Target, a DUF4843 domain-containing protein from Belliella: MKNFKYIIFLILCSLTTTACFEVYEERYSFTDKLVEFQNAVVTNNATGRNYPLINQRTVGTVSYQVNLIGGHMAQDQEISYRILEEESNAESGVHYSIANAGTFTIPANSSFGYIEVERLAFERPGSTNFILVLELEGNENVAPSNNHMRIGISL

Starting design, a 90-residue minibinder: SFLYKIVKYAKENPEKLEEVFKKYRLSDDELDFKYFVKNLIKIEKIFKKKKLSKEEVDKKFKYLRNNFFQQYFKSKEDSEKFFEDIKKLL

The two are predicted to dock like this:
């Protein structure tokens, strides 16, 4: 008759296999944890662009929500993003300010992070629109969504 | 590339470039031409810093003509006519 140690090993193997299988599935089934801009999901792309244009025409701060797709993570995730310079004519300190330029945090056990953009007071020269294009880069654990990684902000 | 030729032309013949711009411009505000040229020069600097190939510069500039520089003109058609007219001067 199999002794108590064999039963414990089966339980441990089951628990280890389950934990290993869950981690394994997460690696192979959920390797594409993604970040996306909420505005890119809910707003149609501007004509000829692969991102929407969102108006921020009032002085003040707007928080742009970023969604984590693929399940919560046990630790805070520092997510990188960049300004797409060739499509942006807005200037930091003139048209906008971002306190944590280049990164933001999605807290542990959360699906959300935020990029806060302050629109500054400026006199609009002629009819020129000032556009700030943000592009998510992700991190080593989280990839940017190809379809929803960008928004343009019209200031 | 077309972008680099226009920037060179803008530096050498600003009055002629402005004359053509005024034919198609959306607004009579004189600051529009200044910002149009300022943005062309900015894009040239960015593309040169990135050491983009001629093919990449031409492709990206075509995208920017359609999606960014169009704002200075009465219509898409007027924007296209402006760049066609300038091309003849280059």
């Amino acid at each position: 008759m199999k002794n108590f140690k064999y039963i414990i090993f089966l339980i441990l193997c089951s628990l280890t296999t389950t934990a290993c299988f869950e981690v394994y599935e997460e690696r192979y089934s959920f390797t594409d944890k993604l970040v996306e801009f909420q505005n890119a999901v809910v707003t149609n792309n501007a004509t000829g662009r692969n991102y929407p244009l969102i108006n921020q025409r009032t002085v003040g701060t707007v928080s742009y929500q970023v969604n984590l797709i693929g399940g919560h993570m046990a630790q805070d995730q520092e997510i990188s993003y960049r300004i797409l310079e060739e499509e942006s004519n807005a200037e930091s300190g003139v048209h906008y300010s971002i306190a944590n330029a280049g990164t933001f945090t999605i807290p542990a056990n959360s699906s959300f992070g935020y990029i806060e953009v302050e629109r500054l007071a400026f006199e609009r020269p002629g009819s020129t629109n000032f556009i700030l294009v943000l592009e998510l880069e992700g991190n080593e654990n989280v990839a940017p969504s190809n379809n929803h990684m960008r928004i343009g902000i019209s200031l | 590339s077309f972008l680099y030729k226009i920037v060179k032309y803008a530096k050498e013949n600003p009055e002629k470039l402005e004359e053509v711009f005024k034919k198609y411009r959306l607004s009579d505000d004189e600051l529009d031409f200044k910002y149009f040229v300022k943005n062309l020069i900015k894009i040239e600097k960015i593309f040169k810093k990135k050491k983009l190939s001629k093919e990449e510069v031409d492709k990206k500039f075509k995208y920017l003509r359609n999606n960014f520089f169009q704002q200075y003109f009465k219509s898409k058609e007027d924007s296209e006519k402006f760049f066609e007219d300038i091309k003849k001067l280059l």

The site consists mostly of target loops: one around Gly48 and Arg49, an acidic stretch from Glu85 to Glu91, and a segment from Pro125 to Asn129 that leads into a strand at Phe130. The binder faces them mainly with helices 3 and 4. All structures and outcomes here are predictions from computer-modelled interfaces, not measurements.

## Mutant 1

Changing binder Val20 to Ile and Phe68 to Met is predicted to be advantageous. Position 20, in helix 2, makes no steady target contact either way. In helix 4, Met68 keeps the contact with target Asn89 and adds Ser88, perhaps because a flexible chain fits this loop more easily than the ring did. Neither substitution is tested alone, and both enter the running best.

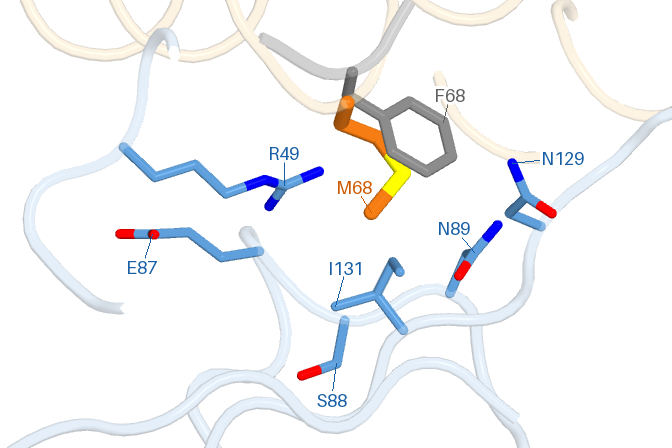
Phe68 to Met near target Ser88 and Asn89, with the old side chain gray, the new one orange and target residues blue. Each close-up shows one of several predicted models, with close polar atoms joined by dashes; some don't hold up in repeat predictions, and the text doesn't count them.

## Mutant 2

Binder Ile43 to Met with Leu64 to Ala is predicted to be strongly damaging. Ile43 in helix 3 and Leu64 in helix 4 rest against target Glu86 and Glu87, respectively. Reshaping one and truncating the other may remove support for this loop, but the mutant cannot be placed reliably on the target.

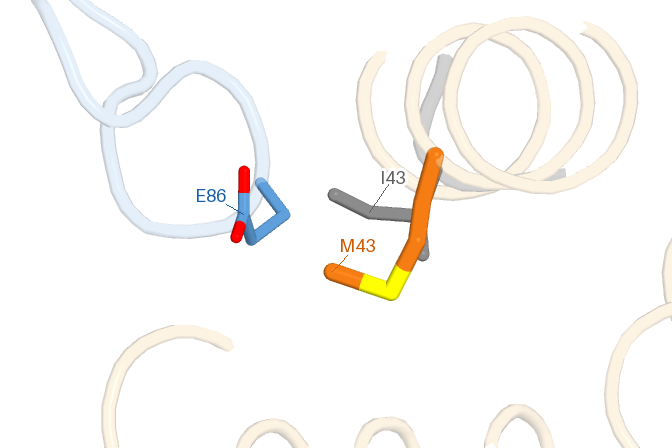
Ile43 to Met beside target Glu86.

## Mutant 3

Together, binder Ile46 to Tyr and Met68 to Glu are predicted to destabilize the complex severely. Ile46, in helix 3, originally lies against target Glu85 and Glu86, and Met68 against Ser88 and Asn89. No dependable binding mode emerges. A bulky ring and a negative charge near the acidic loop are both plausible causes.

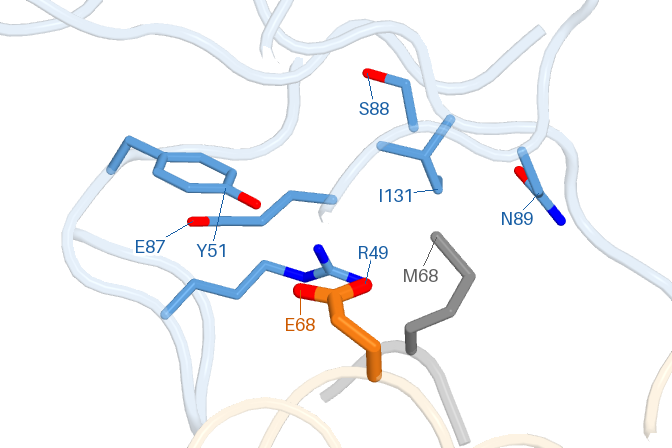
Met68 to Glu, laid onto the earlier design's pose, near target Glu87, Ser88 and Asn89.

## Mutant 4

The pairing of binder Tyr35 to Phe and Ile46 to Tyr is predicted to be highly damaging. Tyr35, in helix 3, covers target Pro125 and Phe130, and the substitution removes only its hydroxyl. The mutant's placement is again uncertain. Tyr46 recurs from mutant 3, which makes it a suspect without clearing Phe35.

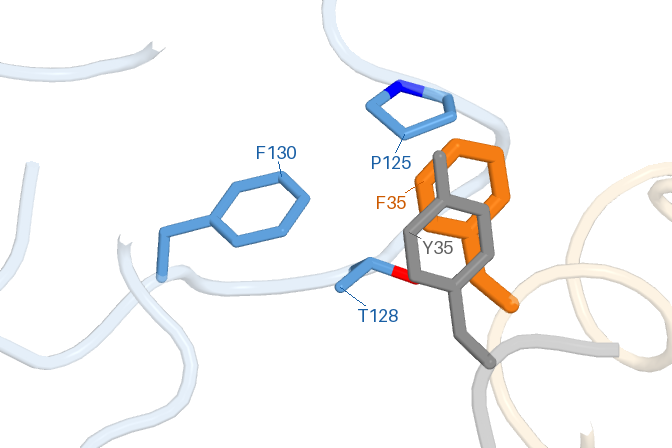
Tyr35 to Phe near target Pro125, Thr128 and Phe130.

## Mutant 5

Substituting binder Asn39 to Phe and Leu90 to Gln is predicted to stabilize the complex greatly. Asn39, in helix 3, only grazes target Asn89, whereas Phe39 spreads across Glu87, Ser88 and Asn89. Binder Leu26, Ser27 and Asp29 also gain contacts along target Pro125 to Ser127. The ring probably fills underused space, although terminal position 90, which has no steady target contact, changes too. Both substitutions are carried forward.

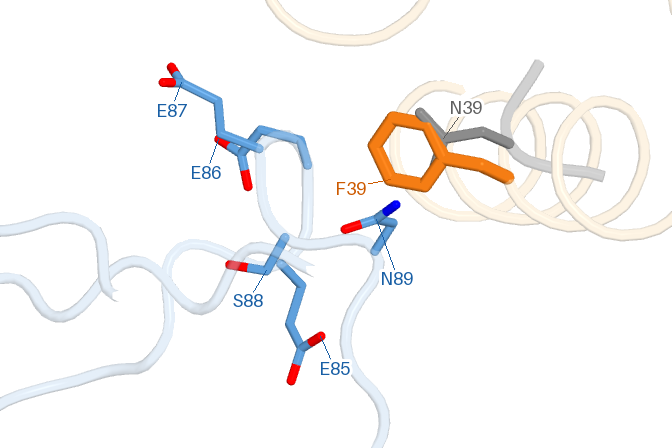
Asn39 to Phe beside target Glu87, Ser88 and Asn89.

## Mutant 6

Binder Phe39 to Leu, combined with Ile43 to Leu, is predicted to destabilize the complex substantially. Leu43 still meets target Glu86, but Leu39 merely brushes Asn89, and the recently gained contacts of binder Leu26, Ser27 and Asp29 disappear. This suggests that hydrophobicity without the ring's breadth is insufficient at position 39.

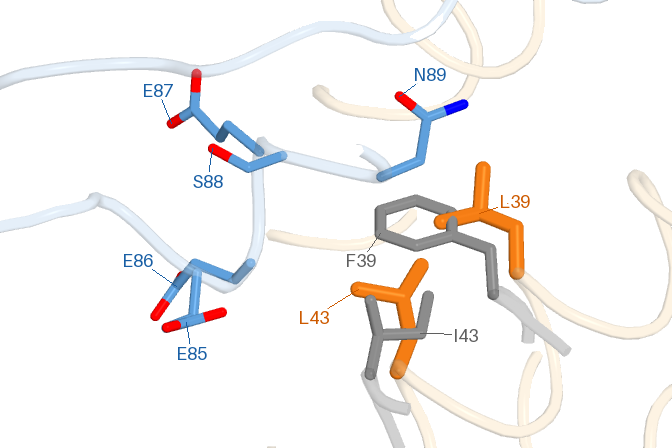
Phe39 to Leu and Ile43 to Leu along target Glu85 to Asn89.

## Mutant 7

In binder helix 3, Asp32 to Arg plus Lys42 to Ser is predicted to be severely damaging. Asp32 hydrogen-bonds to the backbones and side chains of target Ser127 and Thr128. Lys42 forms a salt bridge with target Glu85 and a hydrogen bond to the Ser88 backbone. Long, cationic Arg and short Ser are unlikely to reproduce these bonds, and the mutant finds no well-defined position.

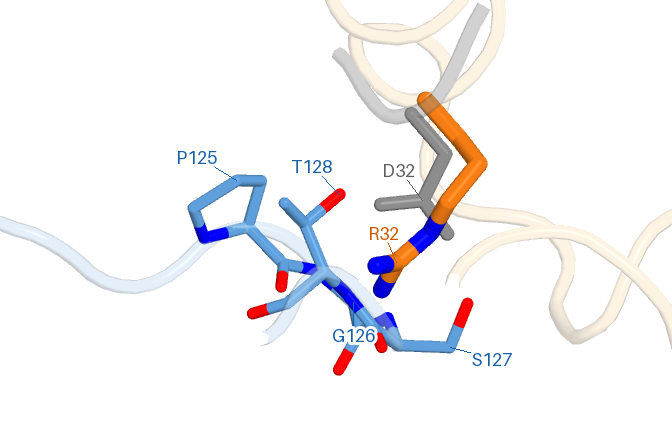
Asp32 to Arg, laid onto the earlier design's pose, beside target Pro125 to Thr128.

## Mutant 8

Changing binder Ile46 to Val and Met68 to Asn is predicted to be very damaging. The shorter Val46 keeps target Glu86 but loses Glu85. Met68, by now touching target Glu87, Asn89 and Ile131, gives way to an amide that hydrogen-bonds to the Glu87 backbone. That bond apparently cannot make up for the packing lost at both positions.

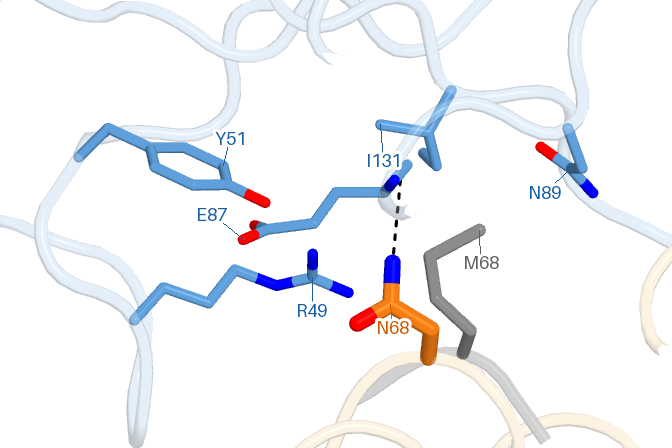
Met68 to Asn near target Glu87, Asn89 and Ile131.

## Mutant 9

Binder Tyr35 to Val with Phe39 to Ser is predicted to destabilize the complex sharply. Val35 still reaches target Pro125, Thr128 and Phe130, while Ser39 retains only a faint contact with Asn89. The binder's Leu26, Ser27 and Asp29 lose contacts, as in mutant 6. The missing ring at 39 is the likelier cause, though the smaller Val35 may contribute.

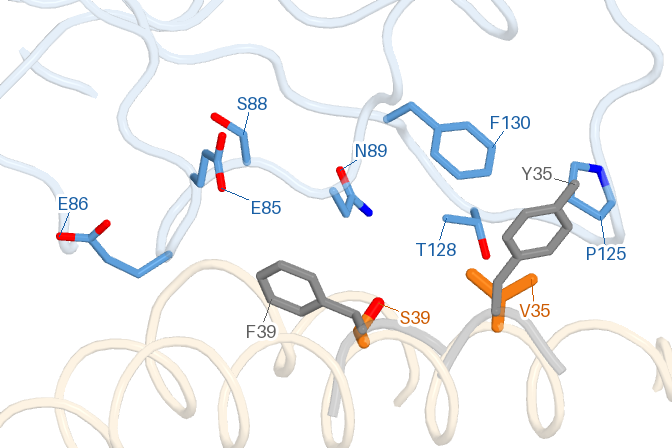
Tyr35 to Val and Phe39 to Ser, with target Pro125, Phe130, Ser88 and Asn89.

## Mutant 10

Alone, binder Phe39 to Tyr is predicted to be damaging. Tyr39 gains a hydrogen bond to the target Glu86 backbone and keeps Asn89, but no longer lies against Glu87 and Ser88. Accommodating the hydroxyl may shift the ring away from its closest fit.

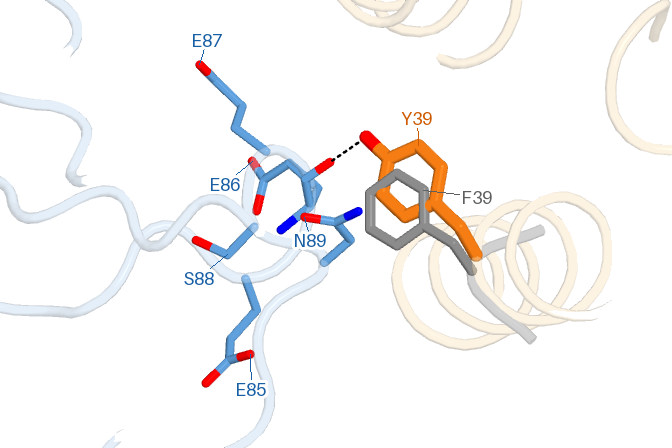
Phe39 to Tyr beside target Glu86 to Asn89.

## Mutant 11

The single binder substitution Ile46 to Lys is predicted to destabilize the complex. Lys46 touches target Glu85, loses Glu86 and forms no salt bridge with either. Despite their charge, these glutamates seem better served here by a branched hydrocarbon against their nonpolar stems.

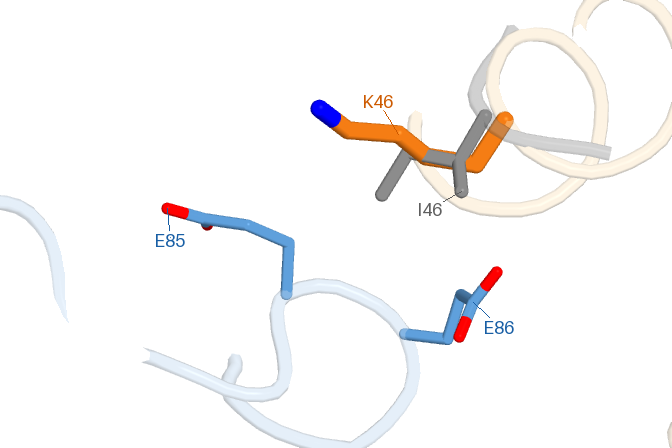
Ile46 to Lys beside target Glu85 and Glu86.

## Mutant 12

Binder Leu17 to Phe, in helix 2, is predicted to be advantageous. Neither side chain makes steady contact with the target. Elsewhere, binder Leu31 reaches target Glu123, and binder Asp32 adds a hydrogen bond to the target Gly126 backbone. Altered packing within the binder could be responsible, but the contacts do not establish this. Phe17 joins the running best.

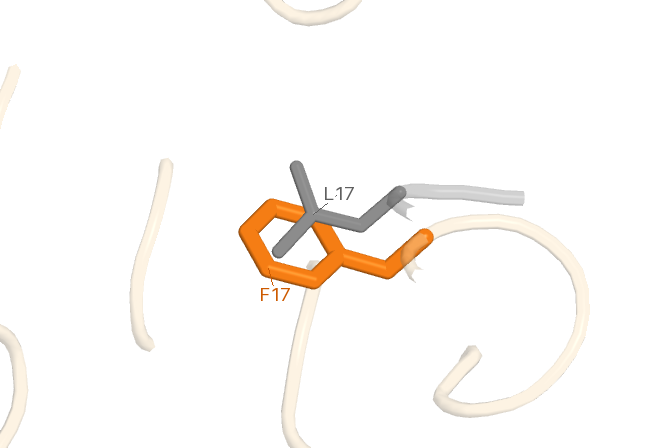
Leu17 to Phe, with no target residue close enough to be drawn.

## Mutant 13

Combining binder Ser27 to Thr and Leu64 to Phe is predicted to be damaging. Thr27, in a loop, preserves the contact with target Gly126, and Phe64 adds target Glu86 to Glu87. However, binder Phe39 loses Glu87, and binder Asp32 and Asn67 lose hydrogen bonds to the target backbone at Gly126 and Gly48, respectively. The larger residue at 64 may disturb its neighbors.

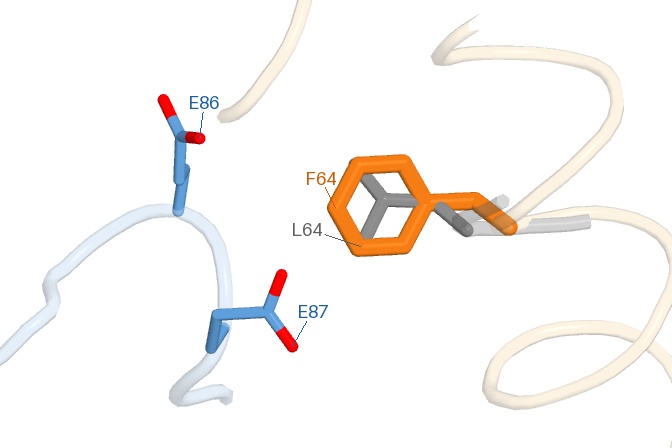
Leu64 to Phe beside target Glu86 and Glu87.

## Mutant 14

In binder helix 4, Leu64 to Phe with Gln71 to Asn is predicted to destabilize the complex heavily. Phe64 now has no steady target contact, having lost Glu87. Gln71 hydrogen-bonds to the backbone and side chain of target Asn129, whereas Asn71 only skims that region. The penalty exceeds that of mutant 13, which shares Phe64, suggesting that the amide needs its full reach.

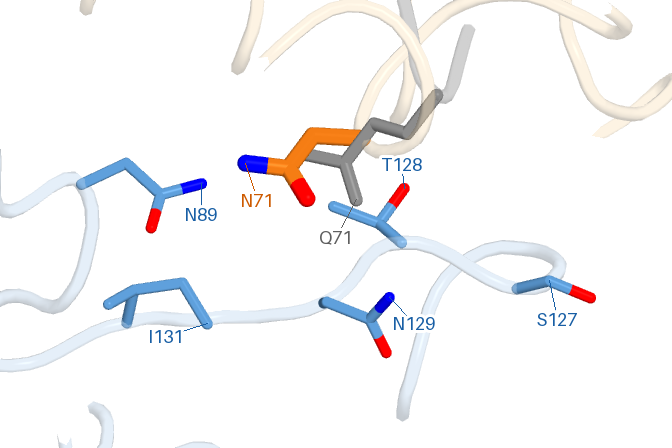
Gln71 to Asn near target Thr128, Asn129 and Ile131.

## Mutant 15

Binder Phe39 to Leu together with Met68 to Tyr is predicted to be strongly damaging. In the running best, Phe39 spans target Glu86 to Asn89, and Met68 touches Asn89 and Ile131. The mutant yields no trustworthy arrangement, so reduced coverage at 39 cannot be separated from added bulk at 68.

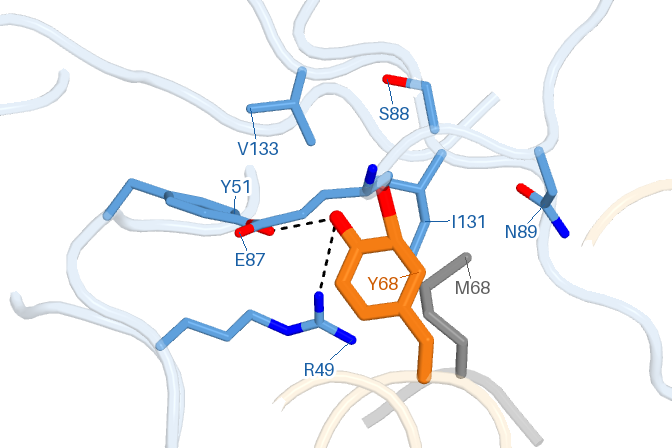
Met68 to Tyr near target Asn89 and Ile131.

## Mutant 16

By itself, binder Phe39 to Asp is predicted to destabilize the complex severely. Asp39 hydrogen-bonds to target Asn89 but gives up Glu86, Glu87 and Ser88, and brings a negative charge to an acidic loop. Binder Ser27, Leu31 and Asp32 also lose contacts. This isolated substitution supports a central role for the ring.

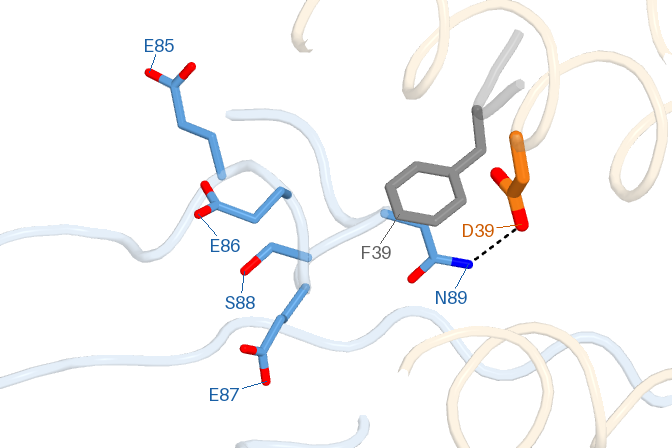
Phe39 to Asp beside target Glu85 to Asn89.

## The final design and the target's preferences

Mutant 12 is the overall best, and is predicted to form a far more stable complex than the starting design. It carries Leu17 to Phe, Val20 to Ile, Asn39 to Phe, Phe68 to Met and Leu90 to Gln.

Final sequence: SFLYKIVKYAKENPEKFEEIFKKYRLSDDELDFKYFVKFLIKIEKIFKKKKLSKEEVDKKFKYLRNNMFQQYFKSKEDSEKFFEDIKKLQ

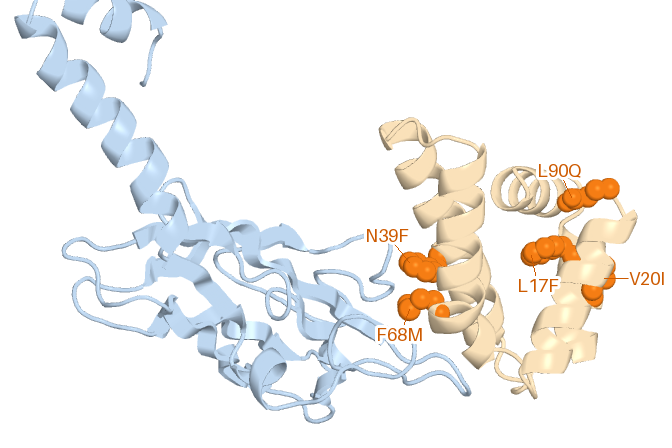
The final complex, with the target pale blue, the binder pale orange and side chains that differ from the start as orange spheres.

The predictions favor covering the target's acidic loop with well-fitted nonpolar side chains. The clearest preferences are Phe at binder position 39, across target Glu86 to Asn89, and Ile at 46, against Glu85 and Glu86. Paired substitutions lend less direct support to binder Ile43, Leu64 and Met68 beside this loop, and to Tyr35 over target Pro125 and Phe130.

Around that packing, the favored design keeps polar groups of suitable length: binder Asp32 for target Gly126 to Thr128, Lys42 for Glu85 and Ser88, and Gln71 for Asn129. Away from the interface, Phe is preferred to Leu at binder position 17. The predictions argue against smaller, acidic or hydroxyl-bearing residues at 39, Lys at 46 and, more tentatively, aromatic rings at 46 or 64. They also caution against trading broad packing for an isolated hydrogen bond.